Student: The target is a bacterial UPF0033 domain-containing protein, with this sequence: MSTQSLQAPALTLDLKGLLCPMPIVKIAQAIKKVNVGDMVEATATDPGVLADIPAWARTSGNEVVTLERQDKLIRFVVRRLK

The starting binder is a nanobody: DVQLVESGGGLVQAGGSLRLSCAASGFTTPILSSYWGRQAPGKGREWVSGINPETGIAAYASSVKGRFTISRDNAKNTLYLQMNNLKPEDTALYYCAKLVDYDTGETYWGQGTQVTVSS

Predicted complex (target, then binder):
Amino acid sequence: MSTQSLQAPALTLDLKGLLCPMPIVKIAQAIKKVNVGDMVEATATDPGVLADIPAWARTSGNEVVTLERQDKLIRFVVRRLK
Amino acid sequence: DVQLVESGGGLVQAGGSLRLSCAASGFTTPILSSYWGRQAPGKGREWVSGINPETGIAAYASSVKGRFTISRDNAKNTLYLQMNNLKPEDTALYYCAKLVDYDTGETYWGQGTQVTVSS
């Protein structure tokens, strides 16, 4: 099994080239537009998301499903829990 | 009033070390993210390192490849960046920033401290 979680994301965002704090702002806005249980997938290049996404998820009560970096590319999936 | 004041910059030879400090004051709301950025001449802003204030988990840009260490002293409201094995490409204005609102992106910035690395 080299791929996907159990469900496709409800939204996919391209955040490449955006600088902190814009990626986390976009995620905080996007999570409000999906249903509880839905996932939002994103790609970013600003490494600030590595610190901000887990912090945001904990503070907001949402879930980080995946967060991975390969070189400058960062892919992550968050799930709305509230 | 909110203030962020950086210090510790200067001129250093390649391979050397510097420790930057960012003293914070005047915050009346929780800080959601604390980080260091830099801007080199002729280049855009680059995020260097940040720390999660709740968990203490740090993250780093790939360009600083284990050479830099972010830390904090909560009693002094001070954020640090230990920079080791400095290279000429690290030459930049280094600034600290603190995000206070995920929805609006409201962020406070320091004026920066210059780091110059000679070959």
């Amino acid at each position: 099994m080299s791929t996907q979680s159990l469900q496709a994301p409800a939204l996919t965002l391209d955040l490449k080239g955006l600088l902190c704090p814009m990626p986390i702002v976009k995620i905080a806005q996007a999570i409000k537009k999906v249903n509880v249980g839905d996932m939002v997938e994103a790609t970013a290049t600003d490494p600030g998301v590595l610190a901000d996404i887990p912090a945001w998820a904990r503070t907001s009560g949402n879930e980080v499903v995946t967060l991975e970096r390969q070189d400058k590319l960062i892919r992550f999936v968050v799930r709305r829990l509230k | 009033d909110v203030q962020l004041v950086e210090s510790g910059g200067g001129l250093v030879q390649a391979g050397g070390s510097l420790r930057l400090s960012c003293a914070a004051s005047g915050f009346t709301t929780p800080i959601l993210s604390s980080y260091w950025g830099r801007q080199a001449p002729g280049k855009g802003r680059e995020w260097v390192s940040g720390i999660n204030p709740e968990t203490g988990i740090a993250a780093y840009a790939s360009s600083v490849k284990g050479r830099f260490t972010i830390s904090r002293d909560n009693a002094k409201n001070t954020l640090y960046l230990q920079m080791n094995n400095l290279k000429p490409e690290d030459t930049a204005l280094y600034y600290c920033a603190k995000l206070v609102d995920y929805d609006t992106g409201e962020t406070y910035w320091g004026q920066g401290t210059q780091v110059t690395v000679s070959s």

Where on the target does it sit?

Tutor: On a mostly helical surface, including stretches from Ile24 to Lys32 and from Pro47 to Thr59, along with a loop carrying Leu19, Cys20 and Pro21. Numbering runs sequentially along each chain, without an antibody scheme. All the structures and binding effects we discuss are inferred by computation, not measured.

Student: Would Leu99→Phe, in the binder's CDR3, likely compromise its hold on the target?

Tutor: Yes, the hold is predicted to weaken. Leu99 rests against target Pro21, and phenylalanine keeps that contact while also reaching Ile24 and Val25. Those extra contacts don't explain the decline, but they show that touching more residues need not improve a design. The starting sequence remains our baseline, the best design so far.

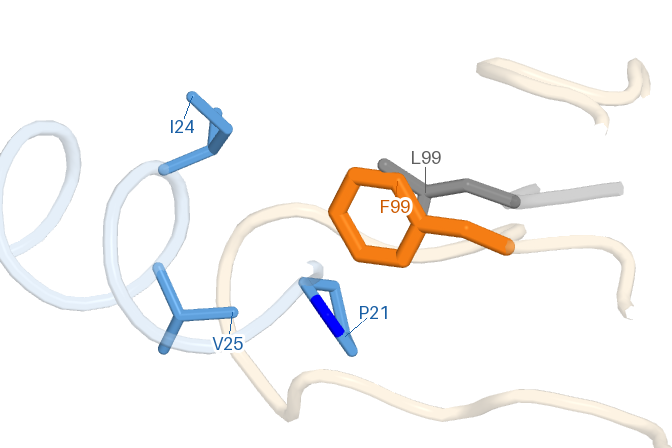
Leu99→Phe is shown with the old side chain in gray, the new one in orange, and target Pro21, Ile24 and Val25 in blue. The close-ups each come from a single predicted structure, whose polar contacts are dashed; the discussion ignores those that don't recur across predictions.

Student: What happens to affinity when Thr107→Val is introduced into CDR3?

Tutor: Predicted affinity falls sharply. Threonine only grazes target Pro21, whereas valine packs against it, and binder Tyr35 gains a hydrogen bond to the backbone of target Cys20. Since valine is about the size of threonine, the missing hydroxyl may be the problem, though the contacts reveal no role for it. Thr107 stays.

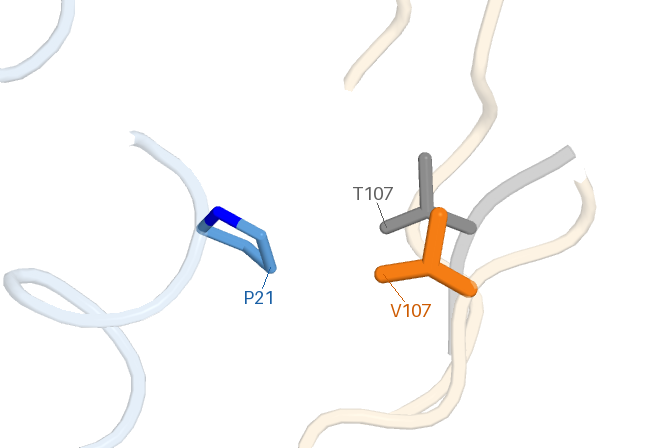
Thr107→Val is shown beside target Pro21.

Student: Would you expect Thr107→Phe to help the binder engage the target?

Tutor: No, it should greatly hinder engagement, and the baseline is unchanged. In place of threonine's faint contact with target Pro21, there is a large ring that the prediction cannot position reliably, so a structural explanation is uncertain.

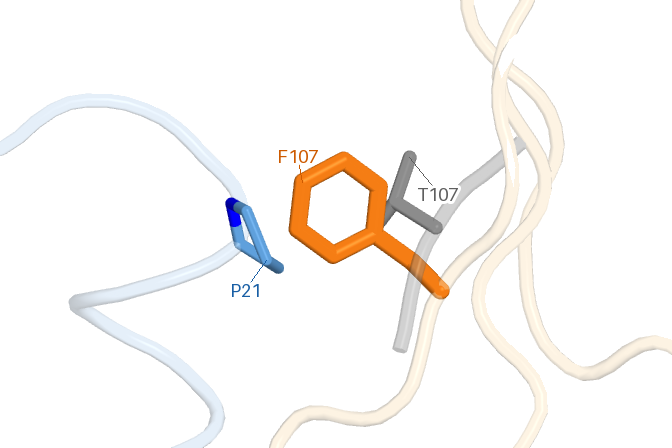
Thr107→Phe is shown with target Pro21.

Student: How should the Thr107→Ile variant rank against the baseline?

Tutor: Far below it in predicted binding. Isoleucine makes fuller contact with target Pro21 than threonine does, and binder Tyr35 now touches and hydrogen-bonds to target Asp52. These gains don't account for the result. Isoleucine shares threonine's branching near the backbone, so that shape alone seems insufficient.

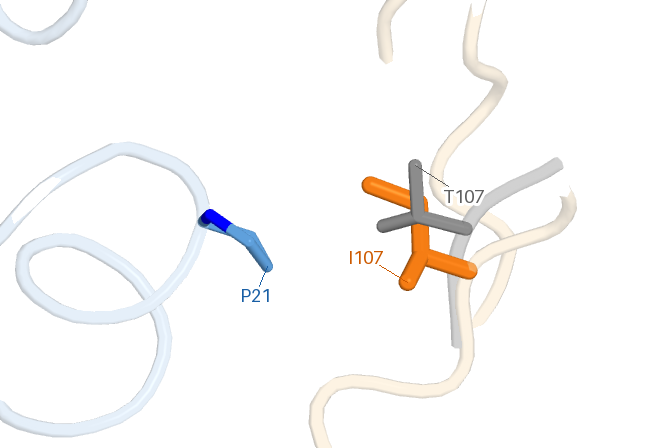
Thr107→Ile appears next to target Pro21.

Student: Would Gly105→Met, also in CDR3, be likely to loosen the binder's hold?

Tutor: Yes, severely, according to the prediction. Gly105 just brushes target Pro21 and Val25, and methionine has no dependable modelled position. Glycine fits tight spaces and allows unusual backbone angles, either of which might matter in this loop. It stays in the baseline.

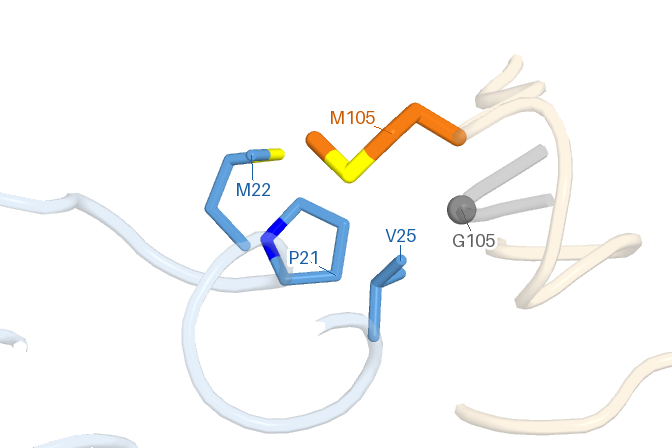
Gly105→Met is shown with target Pro21, Met22 and Val25.

Student: What does Tyr102→Trp, in the same loop, do to affinity?

Tutor: Computed affinity rises. Tyrosine lies against target Ile24 and Trp56. Tryptophan keeps both, extends to target Asp52 and Ala55, and hydrogen-bonds to Thr59. Its larger ring system probably covers this largely nonpolar patch better, while offering an NH group as a donor. Binder Asn52 loses its packing against target Ala55, but the variant still becomes the baseline.

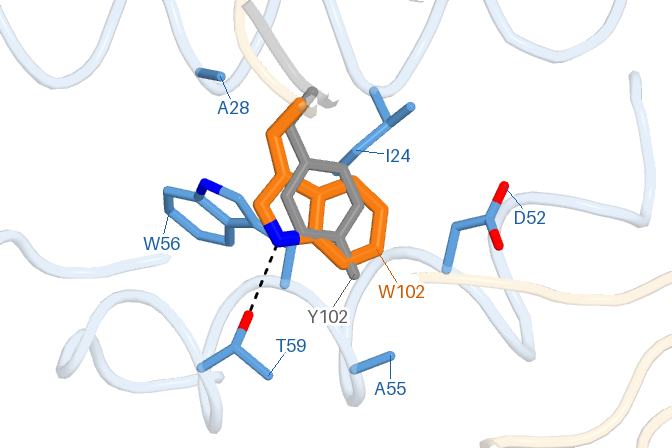
Tyr102→Trp is shown among target Ile24, Ala28, Asp52, Ala55, Trp56 and Thr59.

Student: Should Glu54→Asp, in CDR2, help engagement?

Tutor: No, modelled engagement seems about the same. Glutamate forms a salt bridge with target Arg58, and the shorter aspartate keeps it while also packing against that arginine. The negative charge plausibly matters more than the length. The baseline keeps Glu54.

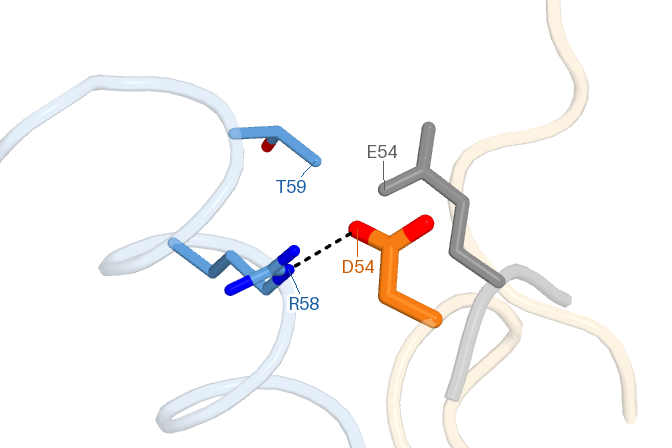
Glu54→Asp is shown near target Arg58 and Thr59.

Student: Where does the CDR2 variant Ala59→Val rank against the baseline?

Tutor: Above it in predicted binding, so this mutation is carried forward with Trp102. Both side chains sit against target Leu50 and Ala51. The partners are unchanged, but valine's two additional methyl groups may fill the space over these nonpolar residues more snugly.

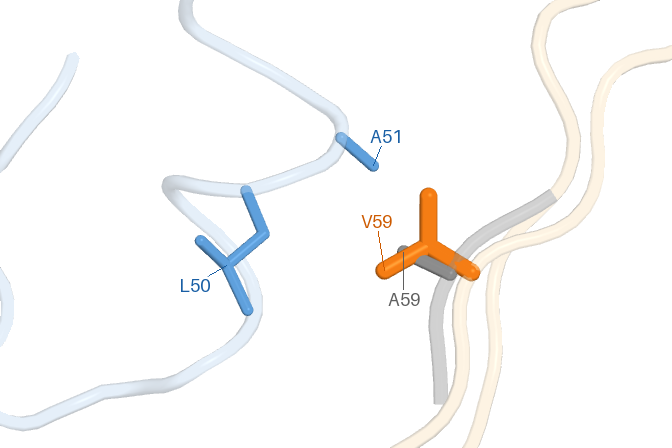
Ala59→Val appears with target Leu50 and Ala51.

Student: With Val59 in place, would Trp102→Tyr likely compromise the hold?

Tutor: Yes, a weaker hold is expected, and Trp102 stays. Tyrosine touches target Ile24, Trp56 and Thr59 and hydrogen-bonds to the Trp56 backbone. However, it gives up tryptophan's packing against target Asp52 and Ala55 and the hydrogen bond to Thr59. That supports the idea that the broader ring suits this patch.

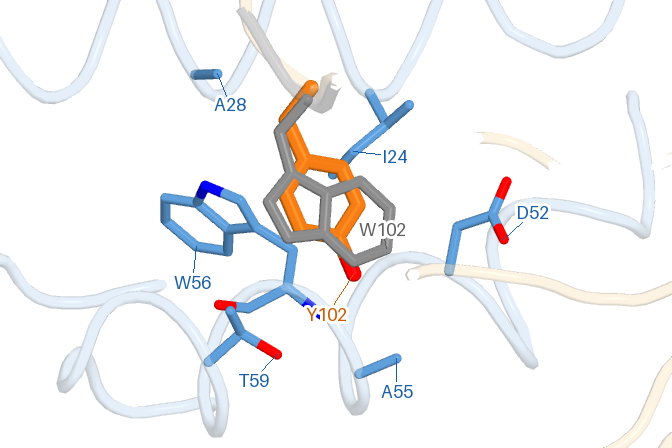
Trp102→Tyr is shown among target Ile24, Ala28, Asp52, Ala55, Trp56 and Thr59.

Student: How does affinity respond to Thr104→Trp in CDR3?

Tutor: It is predicted to fall, so Thr104 is retained. Threonine makes only glancing contact with target Val25, and tryptophan does no more. The added bulk finds no new surface to cover, though the contacts leave the actual cause of the loss unclear.

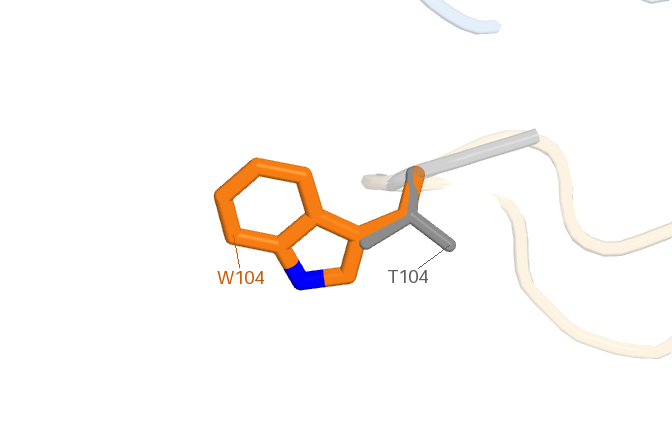
Thr104→Trp is shown with no target residue close enough to be drawn.

Student: Would you expect Thr107→Leu to help on this baseline?

Tutor: No, it should hinder engagement badly. Leucine settles against target Pro21, which threonine hardly reaches. Binder Leu99 also gains contact with Pro21, and binder Tyr35 hydrogen-bonds to target Asp52. Meanwhile, packing is lost between binder Arg45 and target Leu19, and between binder Trp47 and target Ala51. Those losses may contribute, but what all the Thr107 replacements share is a nonpolar side chain without the hydroxyl. Perhaps threonine helps maintain the shape of CDR3. It stays.

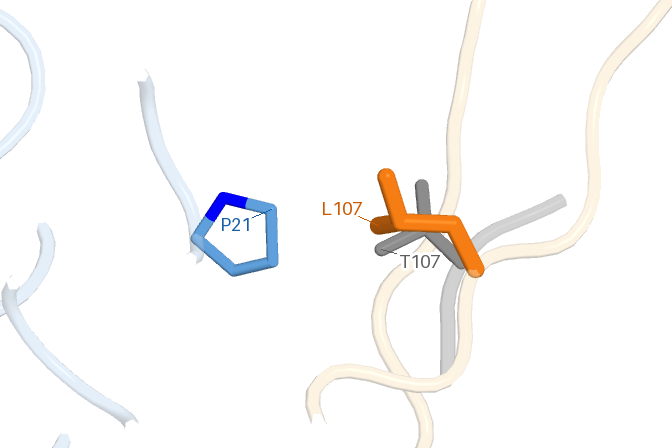
Thr107→Leu is shown beside target Pro21.

Student: How should Asn52→Asp, in the binder's CDR2, be ranked?

Tutor: Above the baseline in computed binding, and it joins Val59 and Trp102. Asparagine only skims target Ala55 and Arg58, whereas aspartate, similar in size but negatively charged, forms a salt bridge with Arg58. Binder Thr55 also gains packing against that arginine, and binder Asp103 gains a backbone hydrogen bond with target Gln29. The charge pairing is the most direct explanation, possibly aided by those other contacts.

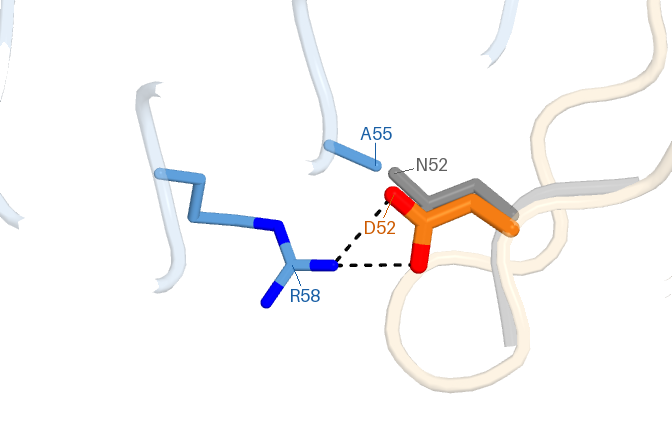
Binder Asn52→Asp is shown with target Ala55 and Arg58.

Student: Would Asp52→Ser at that same binder position likely compromise the hold?

Tutor: Yes, the modelled hold weakens, so the binder keeps Asp52. Serine loses the salt bridge to target Arg58 and finds no consistent partner on the target. Binder Glu54 loses its own bridge to Arg58, and the backbone hydrogen bond between binder Asp103 and target Gln29 disappears. This suggests that the aspartate helps organize contacts beyond its own.

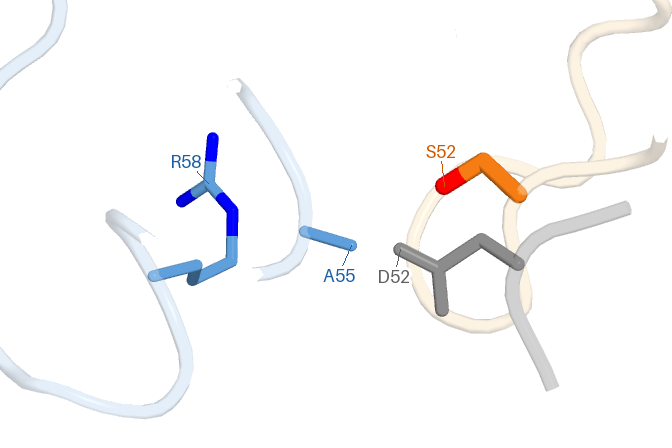
Binder Asp52→Ser is shown with target Ala55 and Arg58.

Student: What happens to affinity with Tyr35→Phe in CDR1?

Tutor: Predicted affinity holds roughly steady. In this baseline tyrosine scarcely meets target Cys20, while phenylalanine packs against it. The hydroxyl appears dispensable here, but removing it brings no clear advantage, and Tyr35 remains.

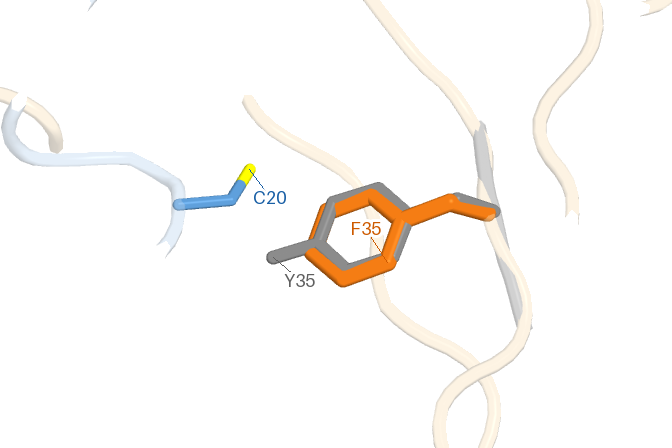
Tyr35→Phe appears beside target Cys20.

Student: Would you expect Trp102→Met to help the binder engage?

Tutor: No, engagement is predicted to suffer greatly. Methionine still touches target Ile24, Ala55 and Trp56, but loses the contact with target Asp52 and the hydrogen bond to Thr59. Elsewhere, binder Trp47, Thr55 and Asp103 lose contacts with target Ala51, Arg58 and Gln29, respectively. A flexible nonpolar chain seems a poor substitute for a broad, rigid ring, and Trp102 is kept.

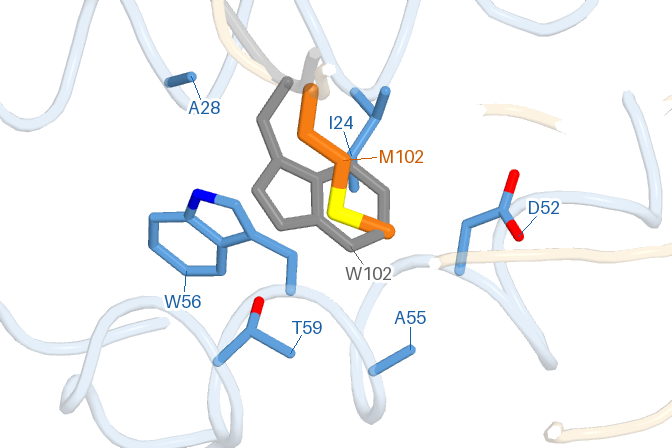
Trp102→Met is shown among target Ile24, Ala28, Asp52, Ala55, Trp56 and Thr59.

Student: How does the CDR3 variant Asp103→Thr rank against the baseline?

Tutor: About level in predicted binding, so Asp103 stays. The backbone hydrogen bond with target Gln29 persists, and a hydrogen bond to target Lys32 replaces the salt bridge. A neutral polar partner apparently serves this lysine about as well as a charged one.

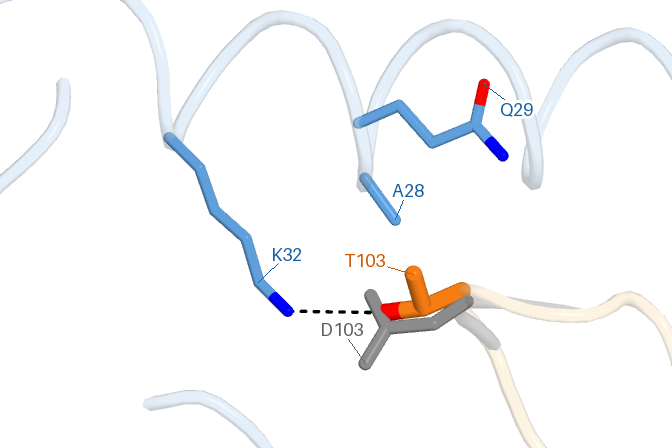
Asp103→Thr is shown with target Ala28, Gln29 and Lys32.

Student: Which design comes out best overall?

Tutor: The one carrying Asn52→Asp, Ala59→Val and Tyr102→Trp. It is predicted to bind far better than the starting nanobody, and its interface is modelled with confidence. Its sequence is: DVQLVESGGGLVQAGGSLRLSCAASGFTTPILSSYWGRQAPGKGREWVSGIDPETGIAVYASSVKGRFTISRDNAKNTLYLQMNNLKPEDTALYYCAKLVDWDTGETYWGQGTQVTVSS

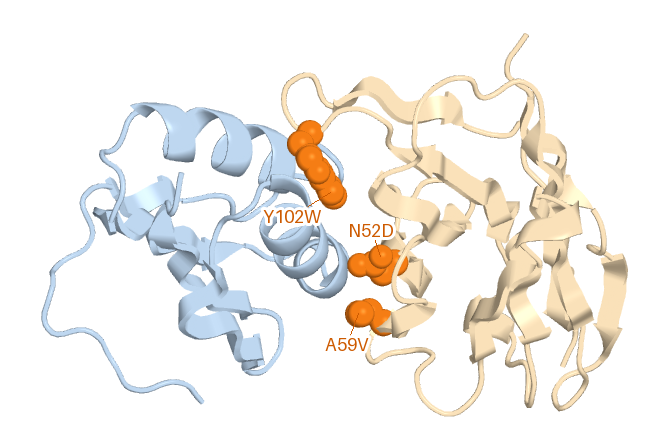
The whole final complex shows the target in pale blue and the binder in pale orange, with side chains that differ from the start as orange spheres.

Student: So what does this target want from a binder?

Tutor: The predictions favor tryptophan at binder position 102, spanning target Ile24, Asp52, Ala55 and Trp56 and hydrogen-bonding to Thr59. They favor valine over alanine at binder position 59, against target Leu50 and Ala51. They also favor negative charge around target Arg58, with aspartate at binder position 52 and either acidic residue at 54.

Around these, binder Ser33 hydrogen-bonds to target Asp52, and binder Leu99 covers target Pro21. From the nanobody framework, Arg45 meets target Leu19, while Trp47 lies across target Cys20, Pro47, Gly48 and Ala51. There is some latitude at binder position 103, which accepts aspartate or threonine, and at 35, which accepts tyrosine or phenylalanine.

In the binder, the predictions argue against serine at 52, tyrosine or methionine at 102, and the bulkier replacements at Leu99, Thr104 and Gly105. Most consistently, they favor keeping Thr107 over a nonpolar substitute, even one that makes more contact with the target.